Designing a nanobody against a Sphingomonas DUF6894 protein

The binder covers a short loop and the neighboring strand surface of its target, a DUF6894 domain-containing protein from Sphingomonas. All structures and binding effects here are computed, and only experiments could confirm them.

Target sequence: MPSYHIELRTHDRVWETLDIDRENQTDLRIEVARFVGELLRDHAGKIWEDKDWRVDVTDQSGLILFVMQLFVTDSAAAIPMRR

Starting nanobody (VHH): QVQLQESGGGLVQPGGSLRLSCIASGRTSSLVWMGWFRQVPGKERTFVSGINLDTGKTYYVNSVKGRFTISRDRAKNTVYLQMNSLKPEDTAVYYCAAQYWENTDLYWGQGTQVTVSS

Computed backbone of the complex, before any changes:
Amino acid sequence: MPSYHIELRTHDRVWETLDIDRENQTDLRIEVARFVGELLRDHAGKIWEDKDWRVDVTDQSGLILFVMQLFVTDSAAAIPMRR
Amino acid sequence: QVQLQESGGGLVQPGGSLRLSCIASGRTSSLVWMGWFRQVPGKERTFVSGINLDTGKTYYVNSVKGRFTISRDRAKNTVYLQMNSLKPEDTAVYYCAAQYWENTDLYWGQGTQVTVSS
């Protein structure tokens, strides 16, 4: 069964990883999306501190198969938004 | 586009060694992976070894583990494949390949012939 490595990065730091075994890429994509969703739910404040999460999914050769990226940004009109 | 130039192939006896080199030029700043595939006539290219250019993590197909070593010289944009204990089964055209972080396509060199024969 093929093995895949998932890394979530913020700026230059890896802060979460996951290894998944799946036979088809449709199931893999859904499971990675669920993993990112769980991290977003459990660490909702962190995305606003980081502004940018990038998730790389690599195969056993180290090649990137796909990427998920989340961005958040403040409007200039909403400058006193976070504490 | 990245341009890849392989060198170091040749004819060697079983048990011998060769060192392949691949120099990357052109747009290189966002390359995340470089590595080697090989092709025997009439068959598809198959993965041999790779290296993540950011972390230095290395990858090998099982049949070459312990015999082949991939390495890089970041300053020269060059990746090396040290091939020891060569077997006739290693006879192939070896292709350098590279991947940018922003897309999944592989970019290929021209290939270098490695022949292991007595």
């Amino acid at each position: 069964m093929p093995s895949y490595h998932i890394e979530l990065r913020t700026h230059d730091r890896v802060w979460e990883t996951l290894d998944i075994d799946r036979e088809n890429q449709t199931d893999l994509r859904i499971e990675v999306a669920r993993f990112v969703g769980e991290l977003l739910r459990d660490h909702a404040g962190k995305i606003w501190e980081d502004k940018d999460w990038r998730v790389d999914v690599t195969d056993q050769s180290g090649l990137i198969l796909f990427v998920m990226q989340l961005f958040v940004t403040d409007s200039a009109a909403a400058i006193p938004m976070r504490r | 586009q990245v341009q890849l130039q392989e060198s170091g192939g040749g004819l060697v006896q079983p048990g011998g060694s060769l060192r392949l080199s691949c120099i990357a030029s052109g747009r290189t700043s966002s390359l995340v992976w470089m590595g080697w595939f090989r092709q025997v006539p009439g068959k598809e290219r198959t993965f041999v070894s790779g290296i993540n250019l950011d972390t230095g993590k290395t990858y090998y197909v099982n049949s070459v583990k312990g015999r082949f070593t991939i390495s890089r010289d970041r300053a020269k944009n060059t990746v090396y494949l040290q091939m020891n204990s060569l077997k006739p089964e290693d006879t192939a055209v070896y292709y350098c390949a590279a991947q940018y972080w922003e897309n999944t396509d592989l970019y290929w060199g021209q290939g270098t012939q490695v022949t292991v024969s007595s």

Numbering runs sequentially along each chain, without an antibody scheme. Initially, the binder's W33, F47 and Y59 gather around the target's S61–L63 loop segment. In CDR3, Q99, T104 and L106 meet the target's L63 or I64, and W101 rests against its R54. Each round mutates the parent sequence, the best binder so far.

Round 1. Would you estimate that W33V with D54R improves, impairs or maintains binding?

Result: Likely impairs it greatly. In CDR1, W33 hydrogen-bonds to the target's S61 backbone and covers G62 and L63, while CDR2's D54 only grazes the target's R9. The variant has no reliable pose. Losing the large ring or bringing positive charge near R9 could be responsible.

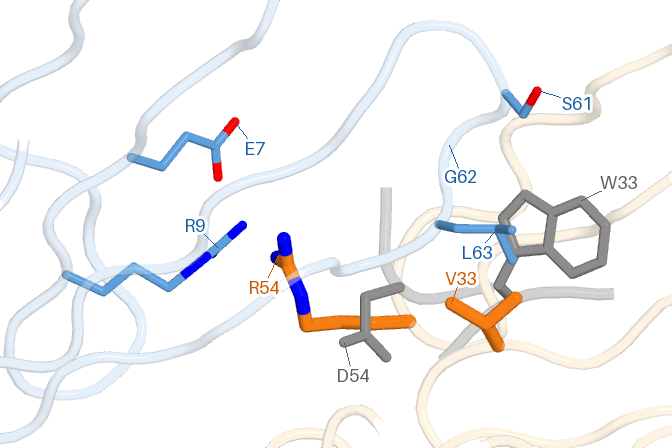
W33V and D54R near target R9 and S61–L63, with old side chains gray, new ones orange and target residues blue. These views use one predicted model apiece and draw its polar contacts as dashes; some don't hold up in repeat predictions, and the text doesn't count them.

Round 2. If we swap in W101Y and T104L, does the binder hold on any differently?

Result: Yes, it is predicted to hold better, and this becomes the parent sequence. Y101 keeps tryptophan's packing and backbone hydrogen bond with target R54 and adds a hydrogen bond to R9. L104 extends threonine's contact with target I64 to F66 and V67, a greasy patch that plausibly suits leucine. Either mutation may contribute.

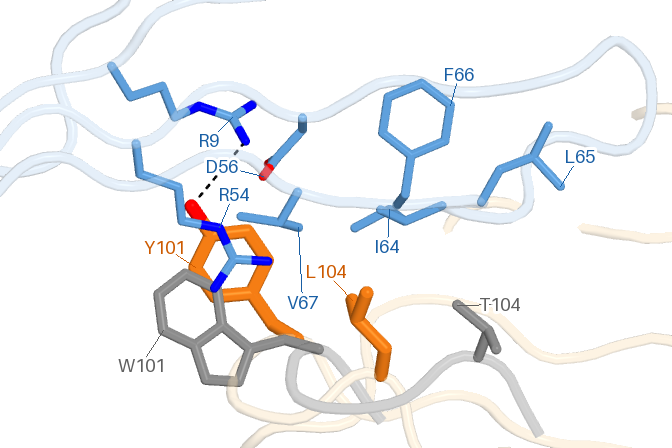
W101Y and T104L with target R9, R54, I64, F66 and V67.

Round 3. Can you tell me whether Y59E with L106I improves or worsens binding?

Result: Worsens it, by prediction. CDR2's Y59 lies against target S61 and G62, whereas glutamate reaches only S61. Position 106 touches target L63 either way, so the lost aromatic cover is the more visible suspect.

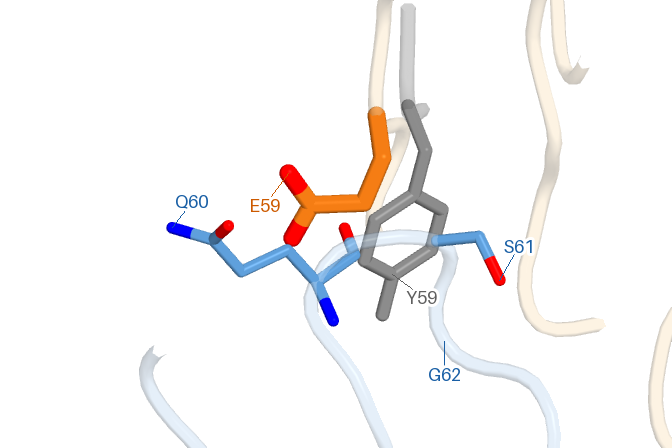
Y59E beside target Q60, S61 and G62.

Round 4. What would you estimate for W33F with L104I: improved, impaired or maintained binding?

Result: Likely impaired. Phenylalanine still covers target G62 and L63 but lacks tryptophan's ring NH, and the hydrogen bond to S61 disappears. I104 retains leucine's partners, which points toward position 33.

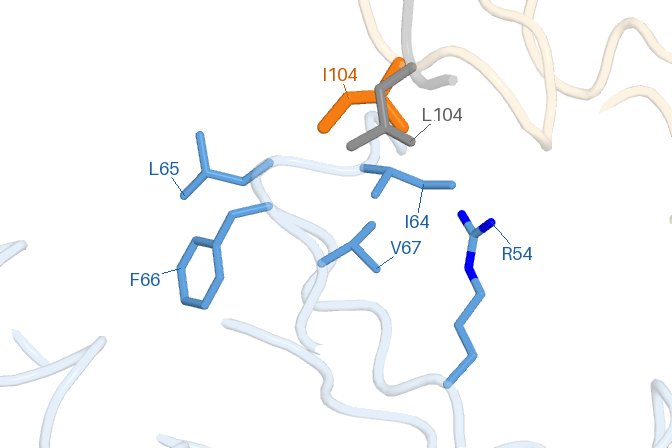
L104I beside target I64, F66 and V67.

Round 5. Does swapping in W33L and Q99Y change the binder's hold?

Result: Yes, the predicted hold is far weaker. No dependable pose emerges. In the parent sequence, Q99 lies against target L63 and I64 and hydrogen-bonds to the I64 backbone. With W33 also replaced, both side chains that bond to the loop's backbone are altered together.

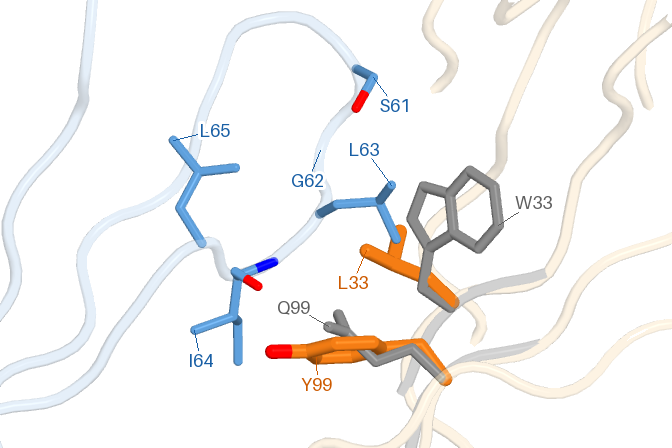
W33L and Q99Y laid onto the earlier design's pose near target S61–L65.

Round 6. Do W33D and E102D improve or worsen binding?

Result: They worsen predicted binding sharply, and the model cannot place the binder confidently. CDR3's E102 only brushes target R54, so shortening it seems the smaller change. Aspartate at 33 replaces the broad ring over target G62 and L63 with a small charged group, probably a poor match.

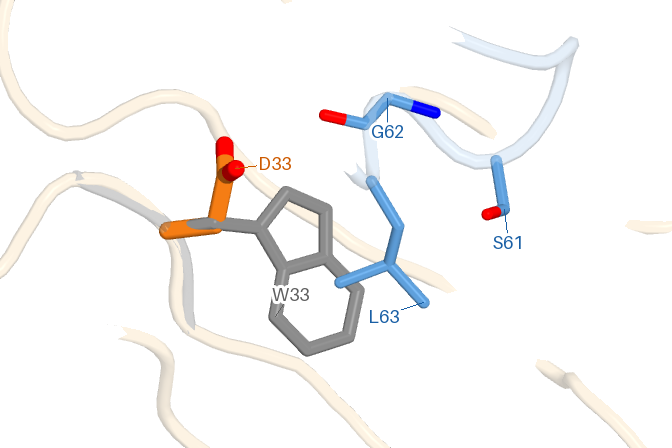
W33D laid onto the earlier design's pose near target S61, G62 and L63.

Round 7. By your estimate, do Y59T and L104F improve, impair or maintain binding?

Result: They likely impair it severely. With no trustworthy pose, the reasons are tentative. Threonine may be too short to cover target S61 and G62 as tyrosine does, and phenylalanine may be too bulky for leucine's place against I64, F66 and V67.

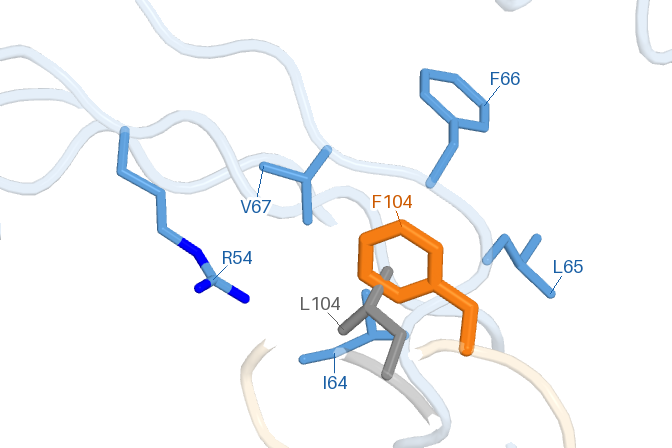
L104F near target I64, F66 and V67.

Round 8. With Y101L and L104S swapped in, does the binder hold on differently?

Result: Yes, it is expected to lose some hold. Position 101 gives up its hydrogen bonds to target R9 and R54 and settles against I64 and V67. Small, polar S104 makes no lasting contact, while the binder's V32 now meets target I64. This rearrangement apparently fails to repay the losses.

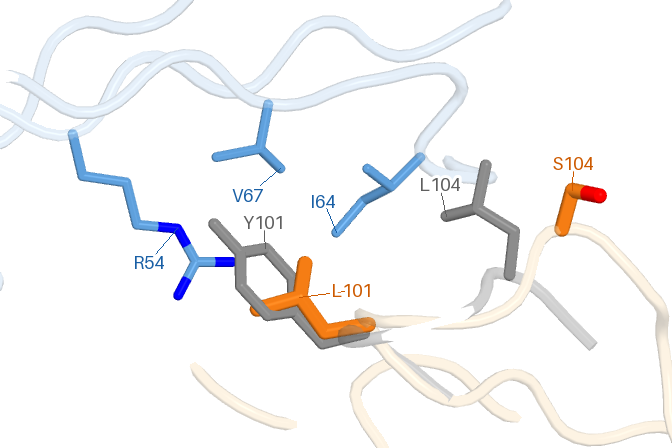
Y101L and L104S with target R54, I64 and V67, the old binder laid onto the new pose.

Round 9. Can you tell whether W33V with L104R improves or worsens binding?

Result: Worsens it greatly, in the prediction. The variant finds no convincing pose. Valine cannot supply tryptophan's hydrogen bond to target S61, and arginine brings charge to leucine's hydrophobic patch, so both are plausible causes.

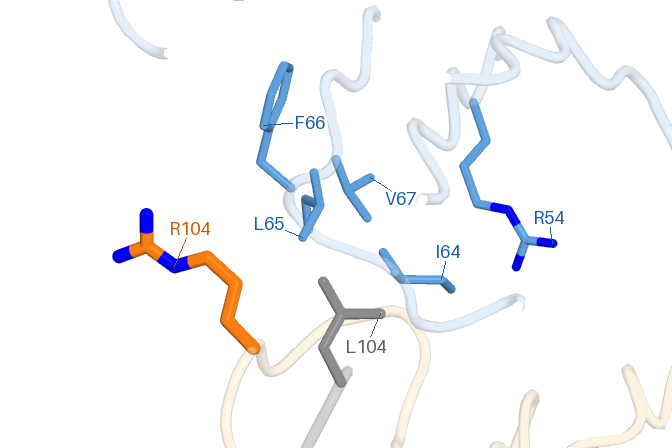
L104R near target R54, I64, F66 and V67.

Round 10. Would you expect Y59K with Y101E to improve, impair or maintain binding?

Result: Likely impairs it greatly. K59 keeps target S61 but loses G62. E101 retains the backbone bond to target R54 and forms a salt bridge with R9, yet loses the packing on R54 and approaches the target's negatively charged D12. A new salt bridge need not mean a better design.

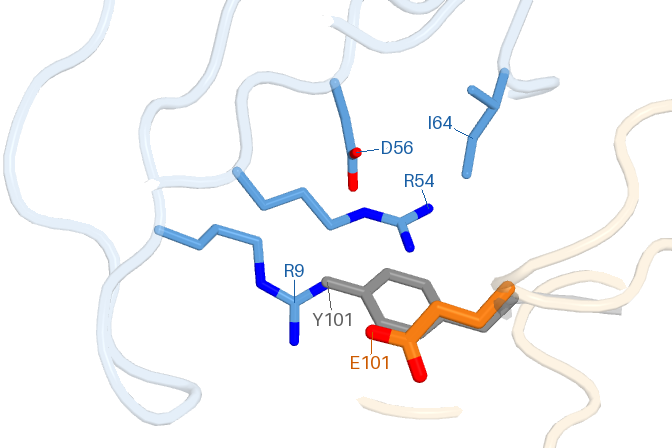
Y101E with target R9, R54, D56 and I64.

Round 11. If we swap in Y101S and L104I, does the hold change?

Result: Not really; it is predicted to stay about the same. S101 keeps only the backbone hydrogen bond to target R54, and I104 touches only I64. The contacts do not explain why so much can be shed, though they suggest the ring at 101 is dispensable here.

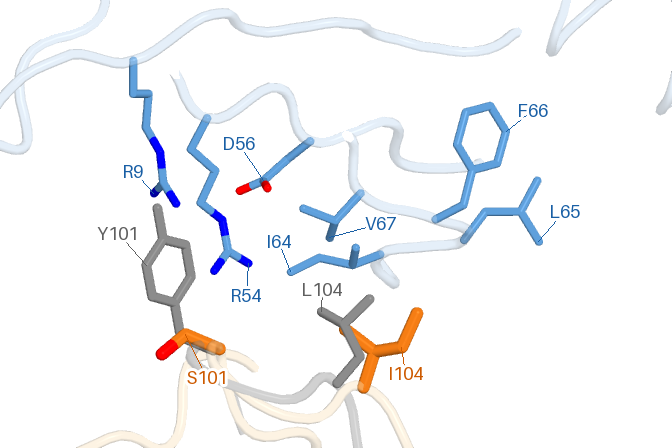
L104I and Y101S with target R9, R54, I64, F66 and V67.

Round 12. Can you tell me whether T55S and L104I improve or worsen binding?

Result: Neither; the prediction looks neutral. CDR2 position 55 has no steady target contact before or after, and isoleucine preserves leucine's packing on target I64, F66 and V67. This supports W33F as the likelier cause in round 4.

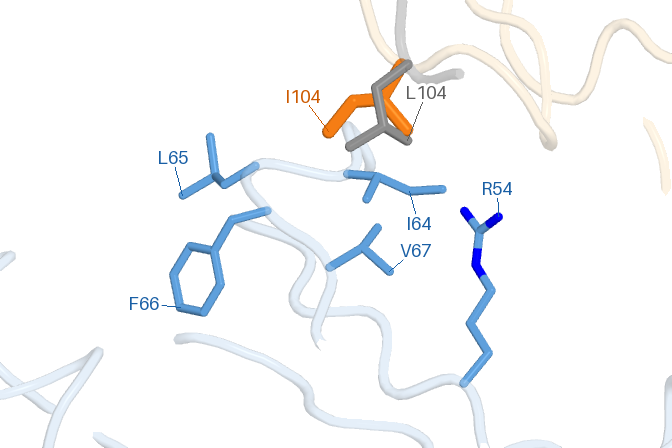
L104I with target I64, L65, F66 and V67.

Round 13. What is your estimate for Y101V with L104K: improved, impaired or maintained binding?

Result: Likely much impaired. V101 loses tyrosine's hydrogen bonds and merely skims target R54 and V67. K104 leaves the hydrophobic patch and sits near target R29, where like charges probably repel. The binder's V32 picks up target I64, evidently too little compensation.

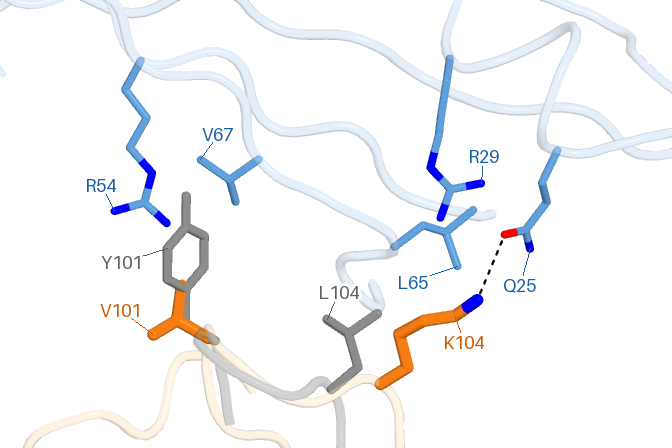
L104K and Y101V with target R29, R54 and V67, the old binder laid onto the new pose.

Round 14. Does swapping in T55N and L106I alter the binder's hold?

Result: Yes, it is predicted to hold better, giving a new parent sequence. Position 55 still makes no steady contact, and I106 meets target L63 as leucine does, so these contacts leave the gain unexplained. L106I also appears in round 3, which casts further suspicion on Y59E there.

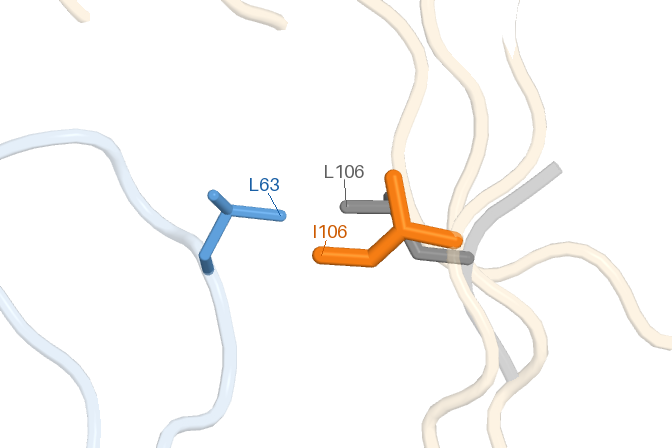
L106I beside target L63.

Round 15. Can you tell me whether Y59Q with Y101E improves or worsens binding?

Result: Worsens it, as modelled. In this parent sequence, Y101 hydrogen-bonds to target R54 and D56 and lies against R54 and I64. Glutamate keeps only the backbone bond to R54 and adds a salt bridge with R9. Q59 adds target Q60 to tyrosine's partners, and the binder's F37 gains L63, but these additions apparently cannot offset replacing the tyrosines.

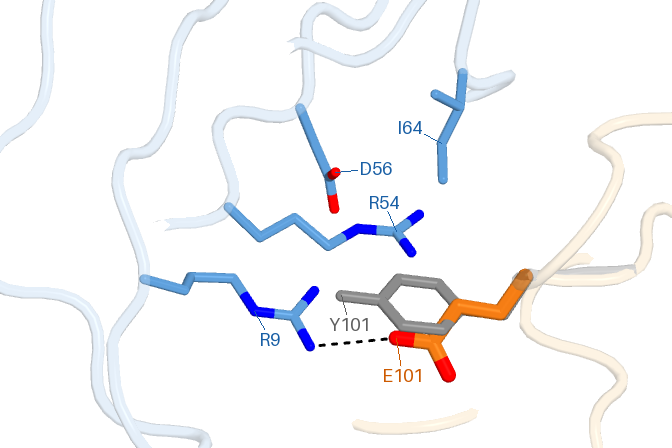
Y101E among target R9, R54, D56 and I64.

Round 16. Would you estimate that V32Y with D54E improves, impairs or maintains binding?

Result: Likely improves it, and both mutations join the parent sequence. In CDR1, Y32 rests against target I64, which valine scarcely reaches. The binder's D54 has no steady contact, but the longer E54 forms a salt bridge with target R9. Elsewhere, F37 meets target L63, Y101 packs against D56, and E102 gains a backbone hydrogen bond to target R54. Extra reach may help at both mutated positions, though neither is tested alone.

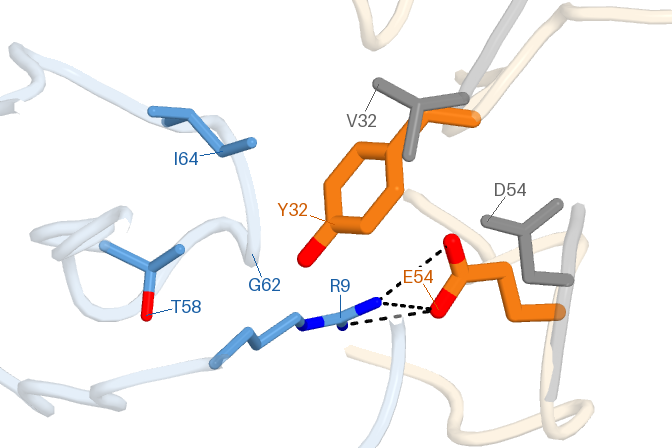
V32Y and D54E with target R9, T58, G62 and I64.

Round 17. If we swap in W33V and Y101M, does the binder hold on any differently?

Result: Yes, its predicted hold weakens. V33 touches target G62 and L63 but loses the S61 hydrogen bond. M101 keeps packing on target R9 and R54, plus the backbone bond, but loses D56, I64 and tyrosine's other hydrogen bonds. The binder's E102 loses its bond to target R54, L104 loses F66, and E54 approaches the target's like-charged E7. The damage seems spread across the interface.

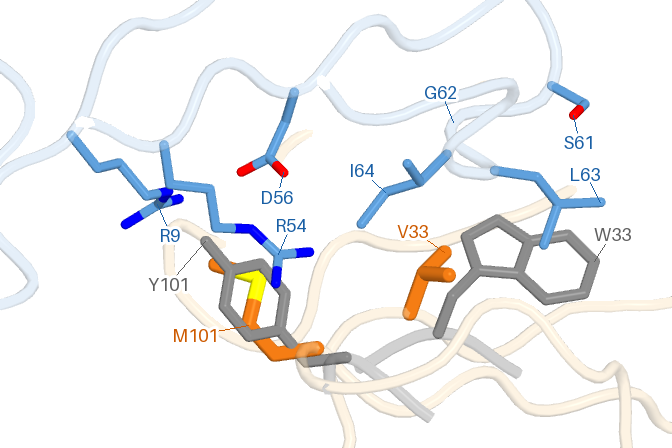
Y101M and W33V with target R9, R54, D56 and S61–I64.

The best design overall comes from round 16 and carries V32Y, D54E, T55N, W101Y, T104L and L106I. It is predicted to bind far better than the starting nanobody, with moderate confidence in the interface.

Final sequence: QVQLQESGGGLVQPGGSLRLSCIASGRTSSLYWMGWFRQVPGKERTFVSGINLENGKTYYVNSVKGRFTISRDRAKNTVYLQMNSLKPEDTAVYYCAAQYYENLDIYWGQGTQVTVSS

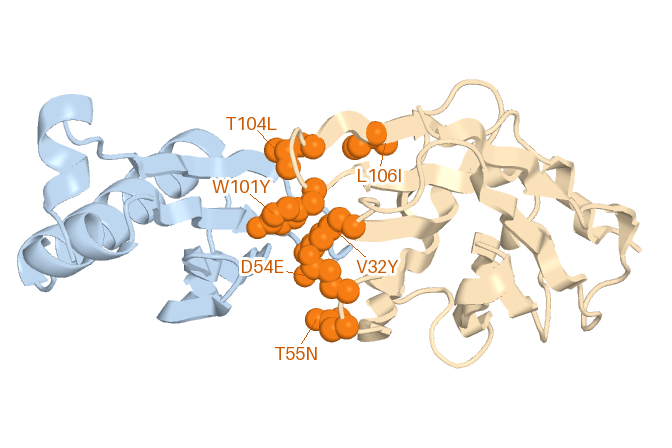
The final complex, with the target pale blue, the binder pale orange and side chains that differ from the start as orange spheres.

Against this target, the predictions favor broad cover of the S61–I64 loop and hydrogen bonds to its backbone. The binder's W33 and Q99 provide both, with Y32, F37, F47 and Y59 adding aromatic packing. Every variant replacing W33 or Y59 fares worse, though always alongside another mutation.

For the target's I64, F66 and V67, the predictions favor a medium-sized aliphatic side chain at binder position 104, leucine or isoleucine. Around the target's R9, R54 and D56, they favor glutamate at binder position 54 and a backbone hydrogen bond from position 101, where tyrosine makes the richest contacts but serine is tolerated in one pairing. N55 and I106 are favored together, for unclear reasons. The choices to avoid, judging from paired mutations, are positive charge at binder positions 54 or 104, phenylalanine or serine at 104, and glutamate or an aliphatic side chain at 101.